Target, a TIGR02391 family protein from Actinomycetes (possibly one domain of it): MRAELRRRGAHPKVLVYCTQETLAENAFHASLEAAKSVFDRLRLLTGQQLDGARLVDAVLMPGAAGAPRVAINTGVTATERDEQKGFASLIKGLSSMYRNPAAHDPRLNRPVGDEELLELLTTLSMVHRRLDAAQ
Starting design, a minibinder of 94 residues: SADELRMQLMFIFLLIMGPYYMFLYNRRENGDPDAMRAAIAKAERRIRRAERLLDELEDEDDGDDDDDDDIDDFREMLEDARAMLEIMKARHAN

The structures and the binding outcomes described here all come from a structure prediction model; none has been measured.

## Candidate 1: E4->L, Y21->L

The starting design is the first reference. Both substitutions fall in the binder's helix 1, E4->L near its beginning and Y21->L further along. What do two leucines do here?

Prediction: the candidate is predicted to improve binding, and it becomes the reference. Binder residue 4 packs on the target's L108 before and after. Binder Y21 packs on target I72, E83, F87, M126 and R130, with a hydrogen bond to R130; L21 gives up I72, R130 and that bond, but keeps E83, F87 and M126 and adds G86 and L90. A likely reason is that leucine, being nonpolar, suits the greasy target residues at both places. The two effects can't be separated.

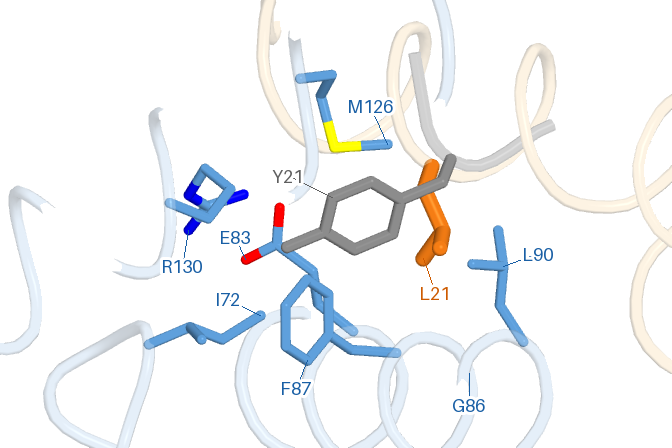
Y21->L, with the old side chain in gray, the new one in orange and target residues including E83, F87, L90 and R130 in blue. Throughout, dashed lines are the polar contacts of just the one model drawn; the text counts only contacts that most of the models share.

## Candidate 2: M7->R, L21->Y

M7 lies early in the binder's helix 1. What if it becomes arginine while position 21 returns to tyrosine?

Prediction: this candidate comes out behind the reference, which stays. Binder M7 packs on target F28, M97, N100, A102, A103 and L108. R7 keeps only F28, A102 and L108, though its side chain hydrogen-bonds to the backbone of A102 and L108. Y21 packs on R130 again but loses G86 and L90. Arginine's charge is probably a poor match for so nonpolar a patch, though the tyrosine may share the blame.

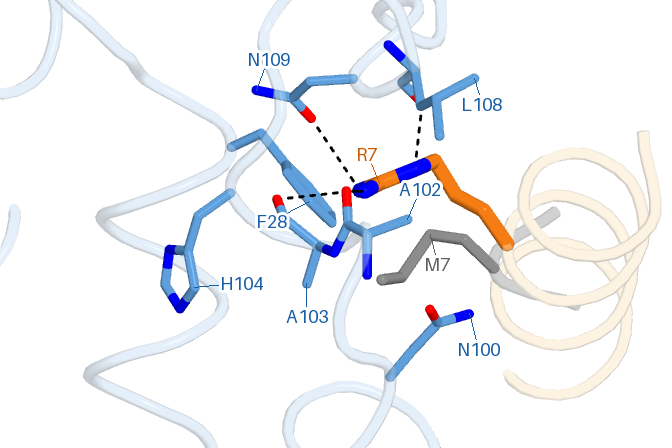
M7->R, with target residues including F28, A102, A103 and L108.

## Candidate 3: M7->L, L21->R

Now position 7 receives leucine, and position 21 arginine. Does the pair help?

Prediction: it is predicted to impair binding, so the reference is unchanged. L7 still packs on target F28, M97, A102 and A103, trading N100 and L108 for P111. R21 keeps only G86 of the five target residues that L21 touches, and the whole pose shifts. A charged side chain probably suits the nonpolar surroundings of position 21 poorly, but the pairing leaves leucine 7 untested on its own.

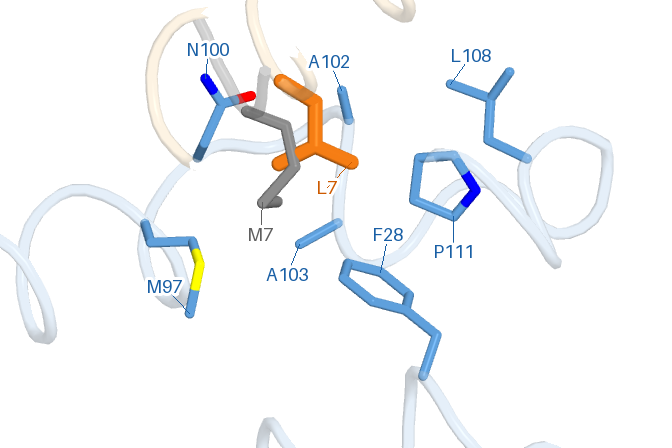
M7->L, with target residues including F28, M97, A102 and P111.

## Candidate 4: F11->W, L15->F

Positions 11 and 15 sit one turn apart on the binder's helix 1. What follows from larger aromatic side chains at both?

Prediction: the candidate falls behind the reference, which is kept. Binder W11 holds target F28, M97, V112 and L120, gains L117 and loses P111. F15 packs on E116 and E119, just as L15 does. Elsewhere, binder L14 loses target L90 and L120. Tryptophan's extra bulk may be hard to fit at position 11, but the contacts don't prove it.

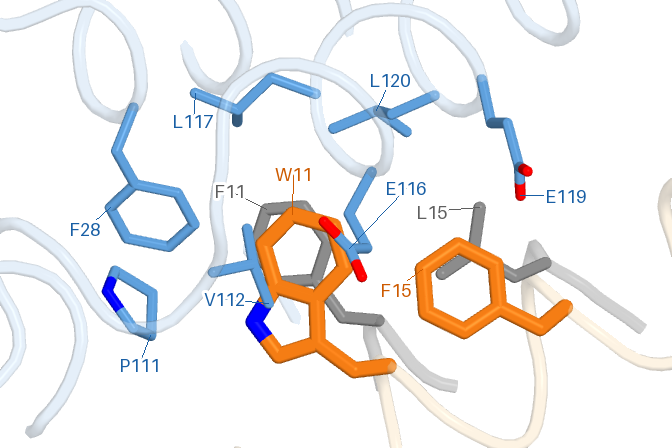
F11->W and L15->F, with target residues including F28, V112, E116 and E119.

## Candidate 5: L14->F, R46->Y

L14 is in the binder's helix 1 and R46 in its helix 2. How does the design respond to an aromatic residue at each?

Prediction: binding is predicted to get worse, and the reference stands. F14 keeps L14's contacts with target L90, L94, M97 and L120 and adds T123. Y46 has no lasting contact, whereas R46 forms a salt bridge with the target's E119, which an uncharged tyrosine cannot do. Whether that loss or the bulkier residue 14 matters more is left open.

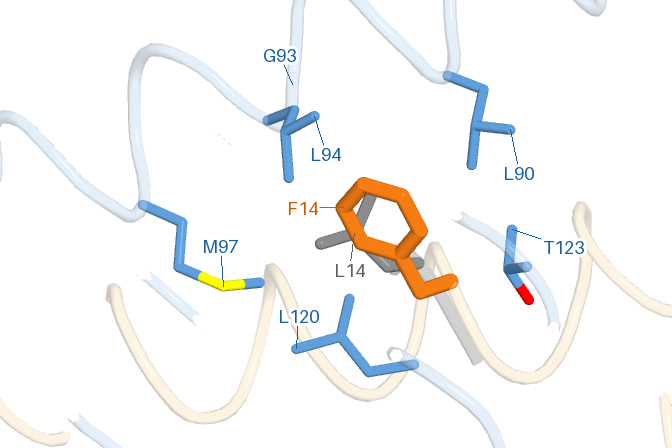
L14->F, with target residues including L90, L94, M97 and T123.

## Candidate 6: F11->L, G18->K

What if position 11 becomes smaller and G18, further along helix 1, gains a long charged side chain?

Prediction: this candidate comes out ahead and becomes the reference. L11 packs on the same target residues as F11: F28, M97, P111, V112 and L120. G18 only grazes the target, while K18 packs on T123 and hydrogen-bonds to T122. The new polar contact may help, but the prediction doesn't show which substitution matters. Binder Q8 also gains a side-chain hydrogen bond to the backbone of P111.

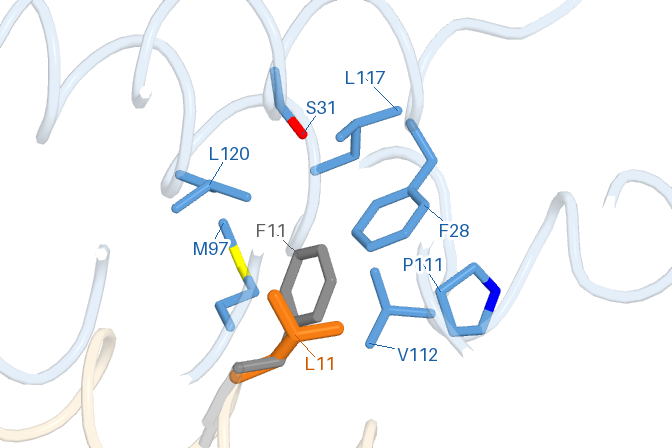
F11->L, with target residues including F28, M97, P111 and L120.

## Candidate 7: M10->G, P19->Y

Here binder M10 loses its side chain, while P19, later in the same helix, becomes tyrosine. Where does that leave the design?

Prediction: it is level with the reference, which is retained. M10 packs on target M97 and N100; G10 hardly meets M97. P19 makes no lasting contact, whereas Y19 hydrogen-bonds to the target's E119. A loss at one position may be offset by a gain at the other, though this pair alone can't show it.

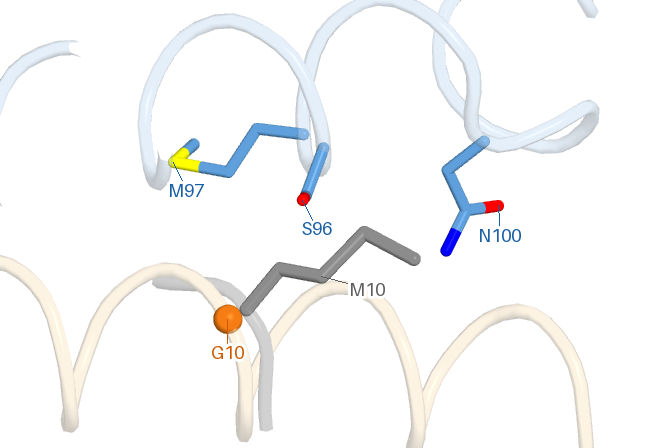
M10->G, with target residues S96, M97 and N100.

## Candidate 8: D3->G, M10->G

What if glycine replaces both D3, at the start of the binder's helix 1, and M10?

Prediction: binding is predicted to be badly impaired, and the reference remains. D3 packs on target A102; G3 instead hydrogen-bonds to N100 through its own backbone. G10 merely skims G93, S96 and M97. Binder M7 also loses A102, and L11 loses F28. Two glycines remove two side chains from one stretch of helix, and they probably make it more flexible as well.

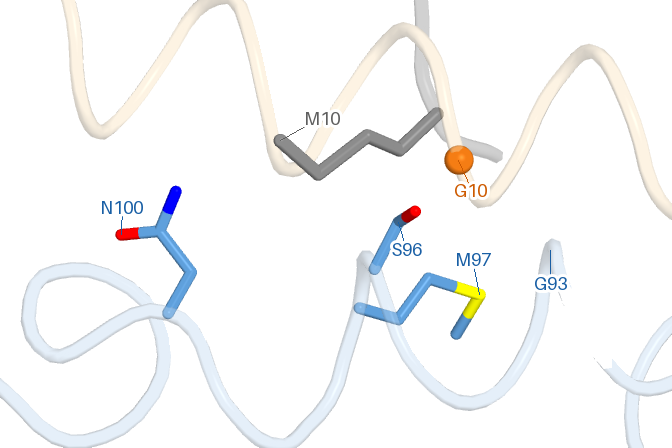
M10->G, with target residues G93, S96, M97 and N100.

## Candidate 9: D3->G, P19->Y

Does D3->G fare differently when P19->Y accompanies it?

Prediction: there is no real change, and the reference is kept. G3 scarcely meets target A102, while Y19 again hydrogen-bonds to E119. Binder L11 gains E116 but loses F28, M97 and P111. D3 has a single packing contact to lose, so its removal may cost little by itself, but the tyrosine could be masking a cost.

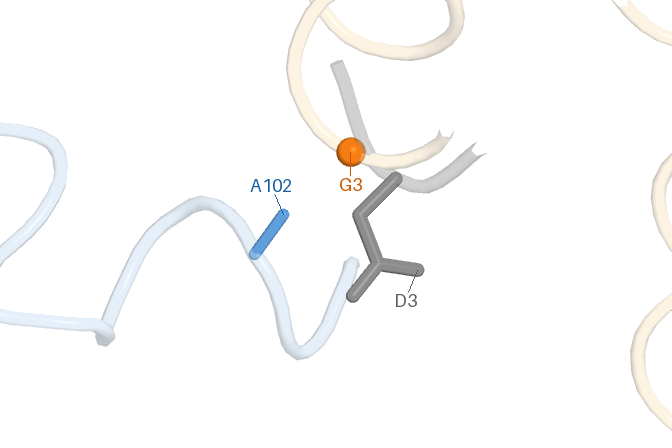
D3->G, with target residue A102.

## Candidate 10: L15->F, P19->Y

Both positions lie in the middle of the binder's helix 1. What do two aromatic residues do here?

Prediction: the candidate is predicted to improve binding and becomes the reference. F15 keeps L15's packing on target E116 and E119 and adds L120. Y19 both packs on E119 and hydrogen-bonds to it, where P19 has no lasting contact. The larger side chains probably help by covering more of the target, with the hydroxyl of tyrosine adding a polar link. Some contacts at binder D3, Q8 and M10 are lost, evidently at an acceptable price.

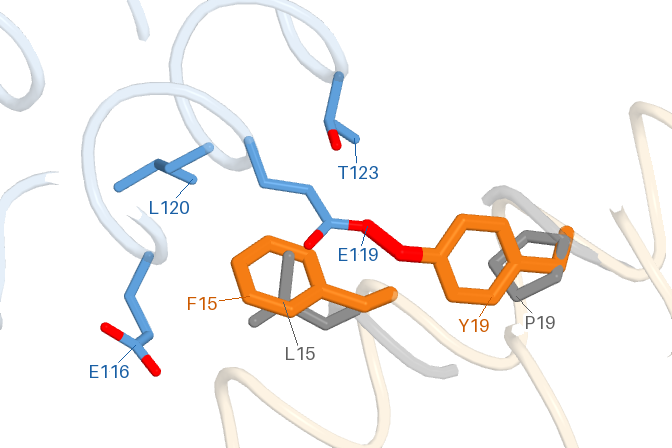
L15->F and P19->Y, with target residues E116, E119, L120 and T123.

## Candidate 11: L14->Y, L24->V

L24 lies late in the binder's helix 1. What happens when it is trimmed to valine and L14 becomes tyrosine?

Prediction: this one comes out far behind, and the reference stays. Y14 packs on target L90, L94, M97, L120 and T123, and its side chain hydrogen-bonds to the backbone of L120 and L124. V24 keeps T79 and E83 but loses D82. Position 14 gains contacts, so a contact tally doesn't explain the result; the bulk of tyrosine there may carry a cost that the contacts hide.

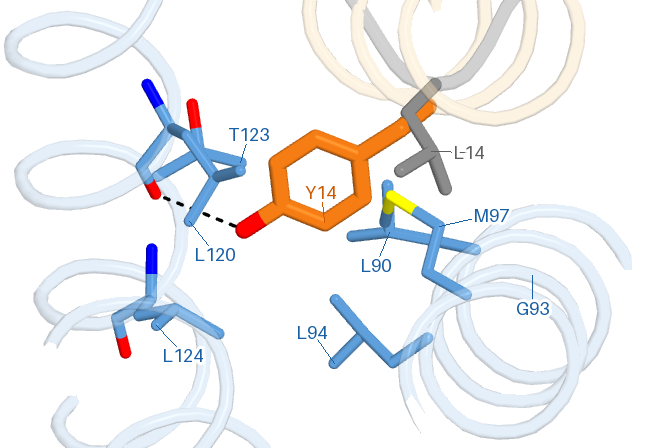
L14->Y, with target residues including L90, M97, L120 and L124.

## Candidate 12: Y20->K, L24->I

What if Y20 becomes lysine and L24 becomes isoleucine, a residue of the same size but a different shape?

Prediction: binding is predicted to be much worse, so the reference is unchanged. The binder takes up a different pose. K20 forms a salt bridge with the target's E119, a natural pairing of opposite charges, whereas Y20 only brushes D82. I24 has no lasting contact, so the packing of L24 on T79, D82 and E83 is gone. One new salt bridge apparently doesn't make up for the lost arrangement.

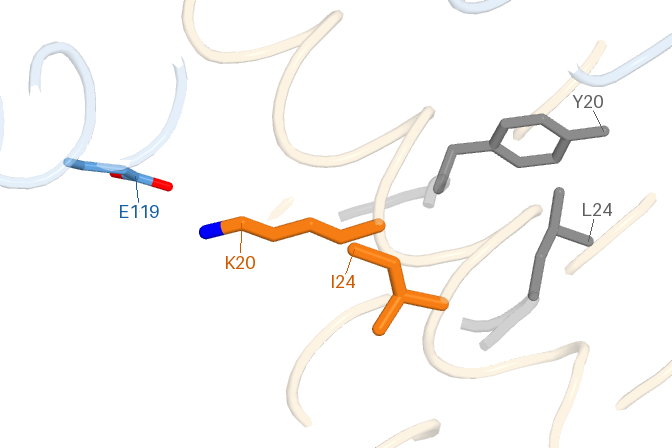
Y20->K and L24->I, with the old binder laid onto the new pose and target residue E119.

## Candidate 13: K18->A, R91->V

R91 is in the binder's helix 3. How much do K18 and R91 matter if both become small or nonpolar?

Prediction: the candidate ranks about even with the reference, which is retained. A18 still packs on target T123 but loses the hydrogen bond to T122. R91 lies only at the fringe of T79 and D82, and V91 makes no lasting contact. The salt bridge from binder R46 to E119 disappears too. It seems that none of these polar links is indispensable, at least in this combination.

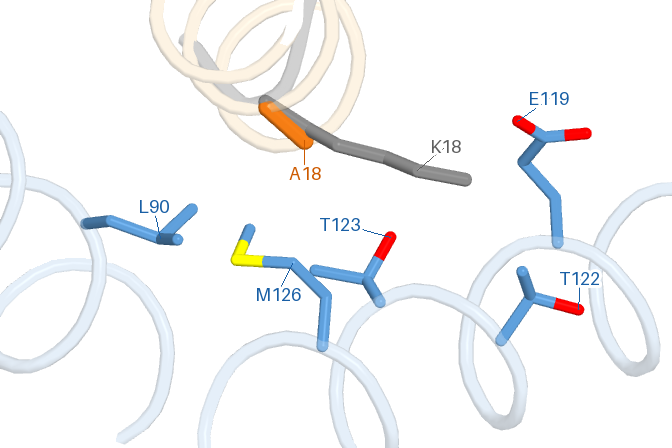
K18->A, with target residues including E119, T122, T123 and M126.

## Candidate 14: L4->Q, Y19->K

Can a polar residue serve at position 4, and a charged one at position 19?

Prediction: the candidate is predicted to impair binding severely, and the reference stands. L4 packs on target P111; Q4 only skirts L108 and P111. K19 loses both the packing on E119 and the hydrogen bond to it, and despite its opposite charge it finds no lasting contact. Binder F15 also loses E116 and L120. Polar glutamine is probably a weaker partner for proline than leucine is, but the share of each substitution is unknown.

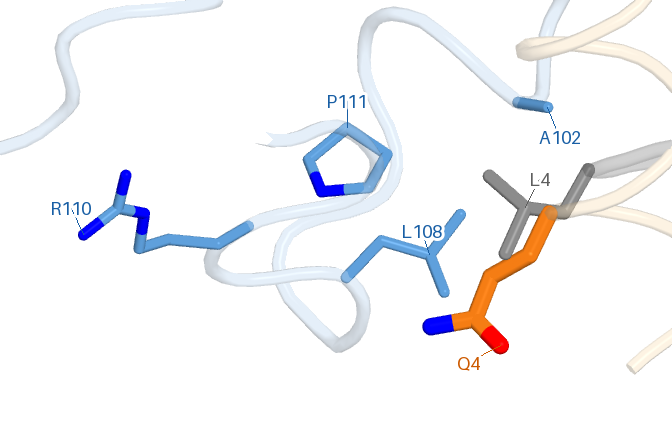
L4->Q, with target residues A102, L108, R110 and P111.

## Candidate 15: K18->I, R49->M

R49 is in the binder's helix 2, away from the target. What happens when it becomes methionine and K18 becomes isoleucine?

Prediction: this candidate comes out far behind, leaving the reference in place. The pose is a different one, and I18 has none of K18's contacts with target T122 and T123. Residue 49 has no lasting contact before or after. Since alanine at 18 is tolerated in an earlier pair, losing the lysine can't by itself explain the drop, and the contacts offer no clear reason.

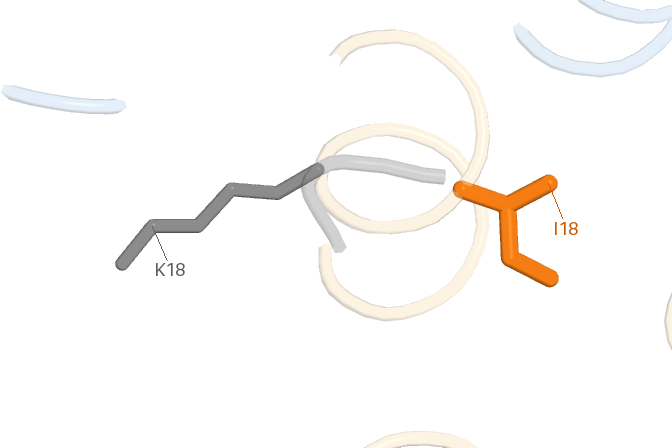
K18->I, with the old binder laid onto the new pose and no target residue close enough to be drawn.

## Candidate 16: M7->Y, K18->L

What if M7 becomes a large aromatic residue and K18 a leucine?

Prediction: binding is predicted to worsen, and the reference is kept. M7 packs on target F28, A102, A103 and P111, but in the altered pose neither Y7 nor L18 holds any lasting contact. Tyrosine may simply be too large for the space methionine fills, although leucine 18 could equally contribute to the change of pose.

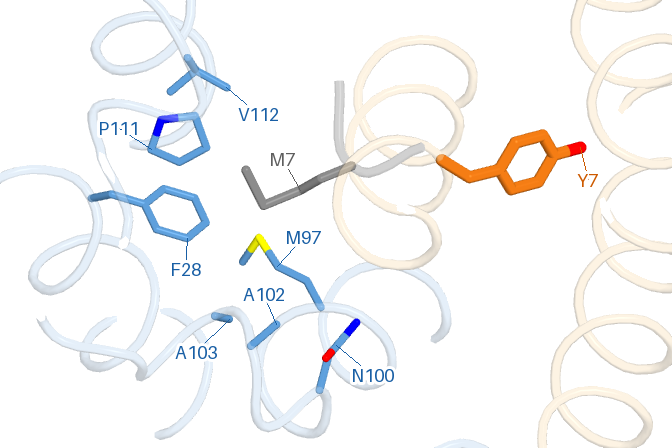
M7->Y, with target residues including F28, A102, A103 and P111.

## Candidate 17: L11->K, Y25->N

Y25 lies near the end of the binder's helix 1. How does the design cope with lysine at 11 and asparagine at 25?

Prediction: it falls far behind, and the reference remains. The model no longer settles on a placement for the binder, so there are no new contacts to read. In the reference, L11 packs on target M97, V112 and L120, and Y25 packs on R130. Placing lysine's charge among three nonpolar residues is a probable cause, with the loss of the tyrosine ring a possible second.

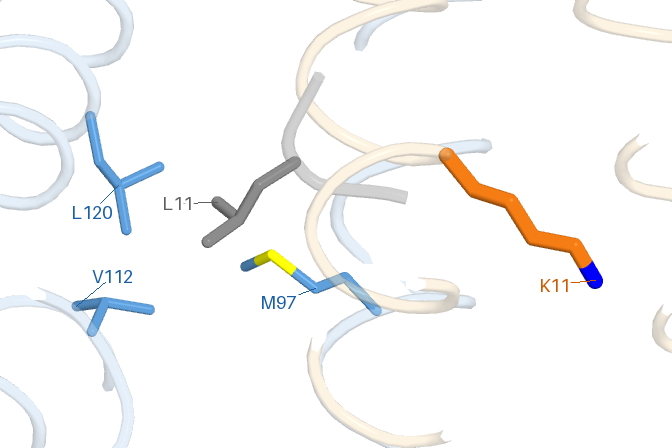
L11->K, with the variant laid onto the earlier design's pose and target residues M97, V112 and L120.

## Candidate 18: M7->I, L14->E

What if M7 becomes isoleucine while L14 becomes negatively charged glutamate?

Prediction: the candidate comes out ahead and becomes the reference. I7 packs on the same target residues as M7: F28, A102, A103 and P111. E14 keeps G93 and L94 but loses L90 and M97. Binder D3 regains A102, though it sits near the like-charged D105; M10 regains N100; and R46 loses its salt bridge with E119. Isoleucine remains nonpolar, as this patch seems to favor, but the contacts don't explain why glutamate is accepted.

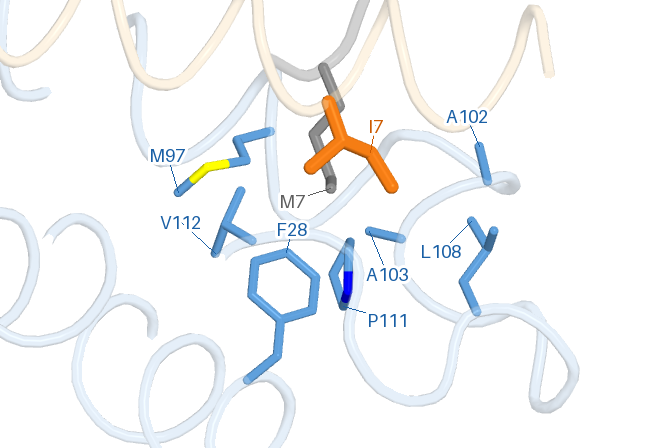
M7->I, with target residues including F28, A102, A103 and P111.

## Candidate 19: F15->I, L24->R

Does the design hold up with isoleucine at 15 and arginine at 24?

Prediction: binding is predicted to be greatly impaired, and the reference stays. Again the model finds no dependable placement. In the reference, F15 packs on target E116, E119 and L120, and L24 on T79, D82 and E83. Arginine's charge is opposite to that of D82 and E83, so charge alone gives no reason for the failure; the loss of the phenylalanine ring may contribute.

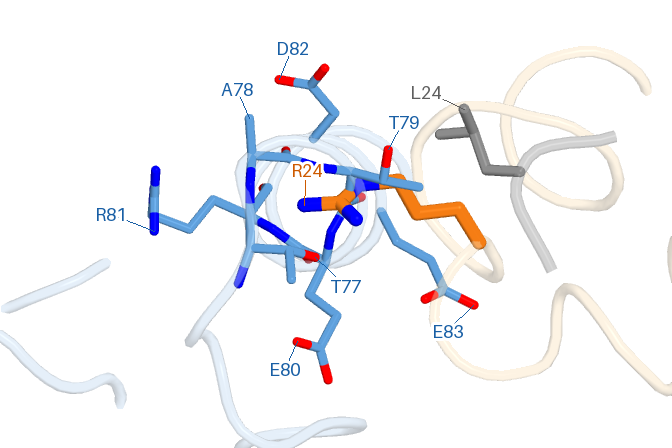
L24->R, with the variant laid onto the earlier design's pose and target residues including T79, D82 and E83.

## The overall best

Candidate 18 is the overall best, and it is predicted to bind far better than the starting design. It carries E4->L, M7->I, F11->L, L14->E, L15->F, G18->K, P19->Y and Y21->L.

Final design: SADLLRIQLMLIFEFIMKYYLMFLYNRRENGDPDAMRAAIAKAERRIRRAERLLDELEDEDDGDDDDDDDIDDFREMLEDARAMLEIMKARHAN

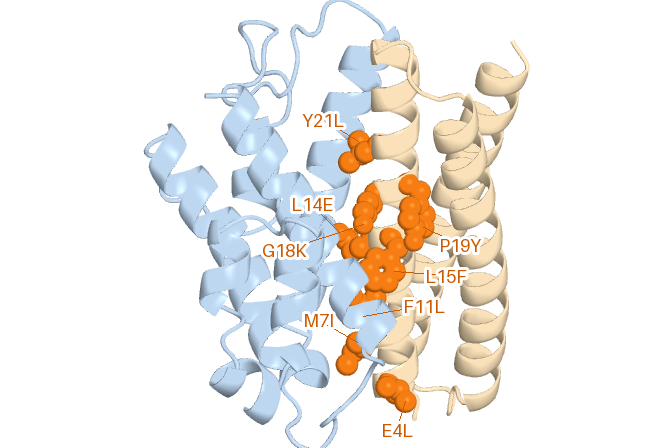
The whole final complex, with the target in pale blue, the binder in pale orange and the side chains that differ from the start as orange spheres.

## What this target wants from a binder

The predictions favor a binder whose helix 1 carries nearly all of the interface. Every candidate holds two substitutions, so these lessons describe tendencies.

Positions 4, 7, 11 and 21 face mostly nonpolar target surface and favor nonpolar side chains of moderate size. Leucine serves at 4, 11 and 21, and isoleucine or methionine at 7. Charged residues at 7, 11 and 21 appear only in candidates that fall behind, as do glutamine at 4, tyrosine at 7 and tryptophan at 11. Position 24 is best left as leucine: valine, isoleucine and arginine there all belong to candidates that do much worse.

Around the target's E116, E119 and L120, phenylalanine at 15 and tyrosine at 19 do well together. Phenylalanine 15 doesn't rescue tryptophan 11, however, and lysine 19 comes with a large loss.

Position 14 is the puzzle: phenylalanine and tyrosine accompany losses, yet glutamate accompanies a gain. At 18, lysine and alanine are both workable, while isoleucine and leucine coincide with a changed pose. Glycine at 3 or at 10 is tolerated alongside tyrosine 19, but the two glycines together are best avoided.

More contacts don't guarantee a better prediction, and only an experiment can show whether any of these designs binds.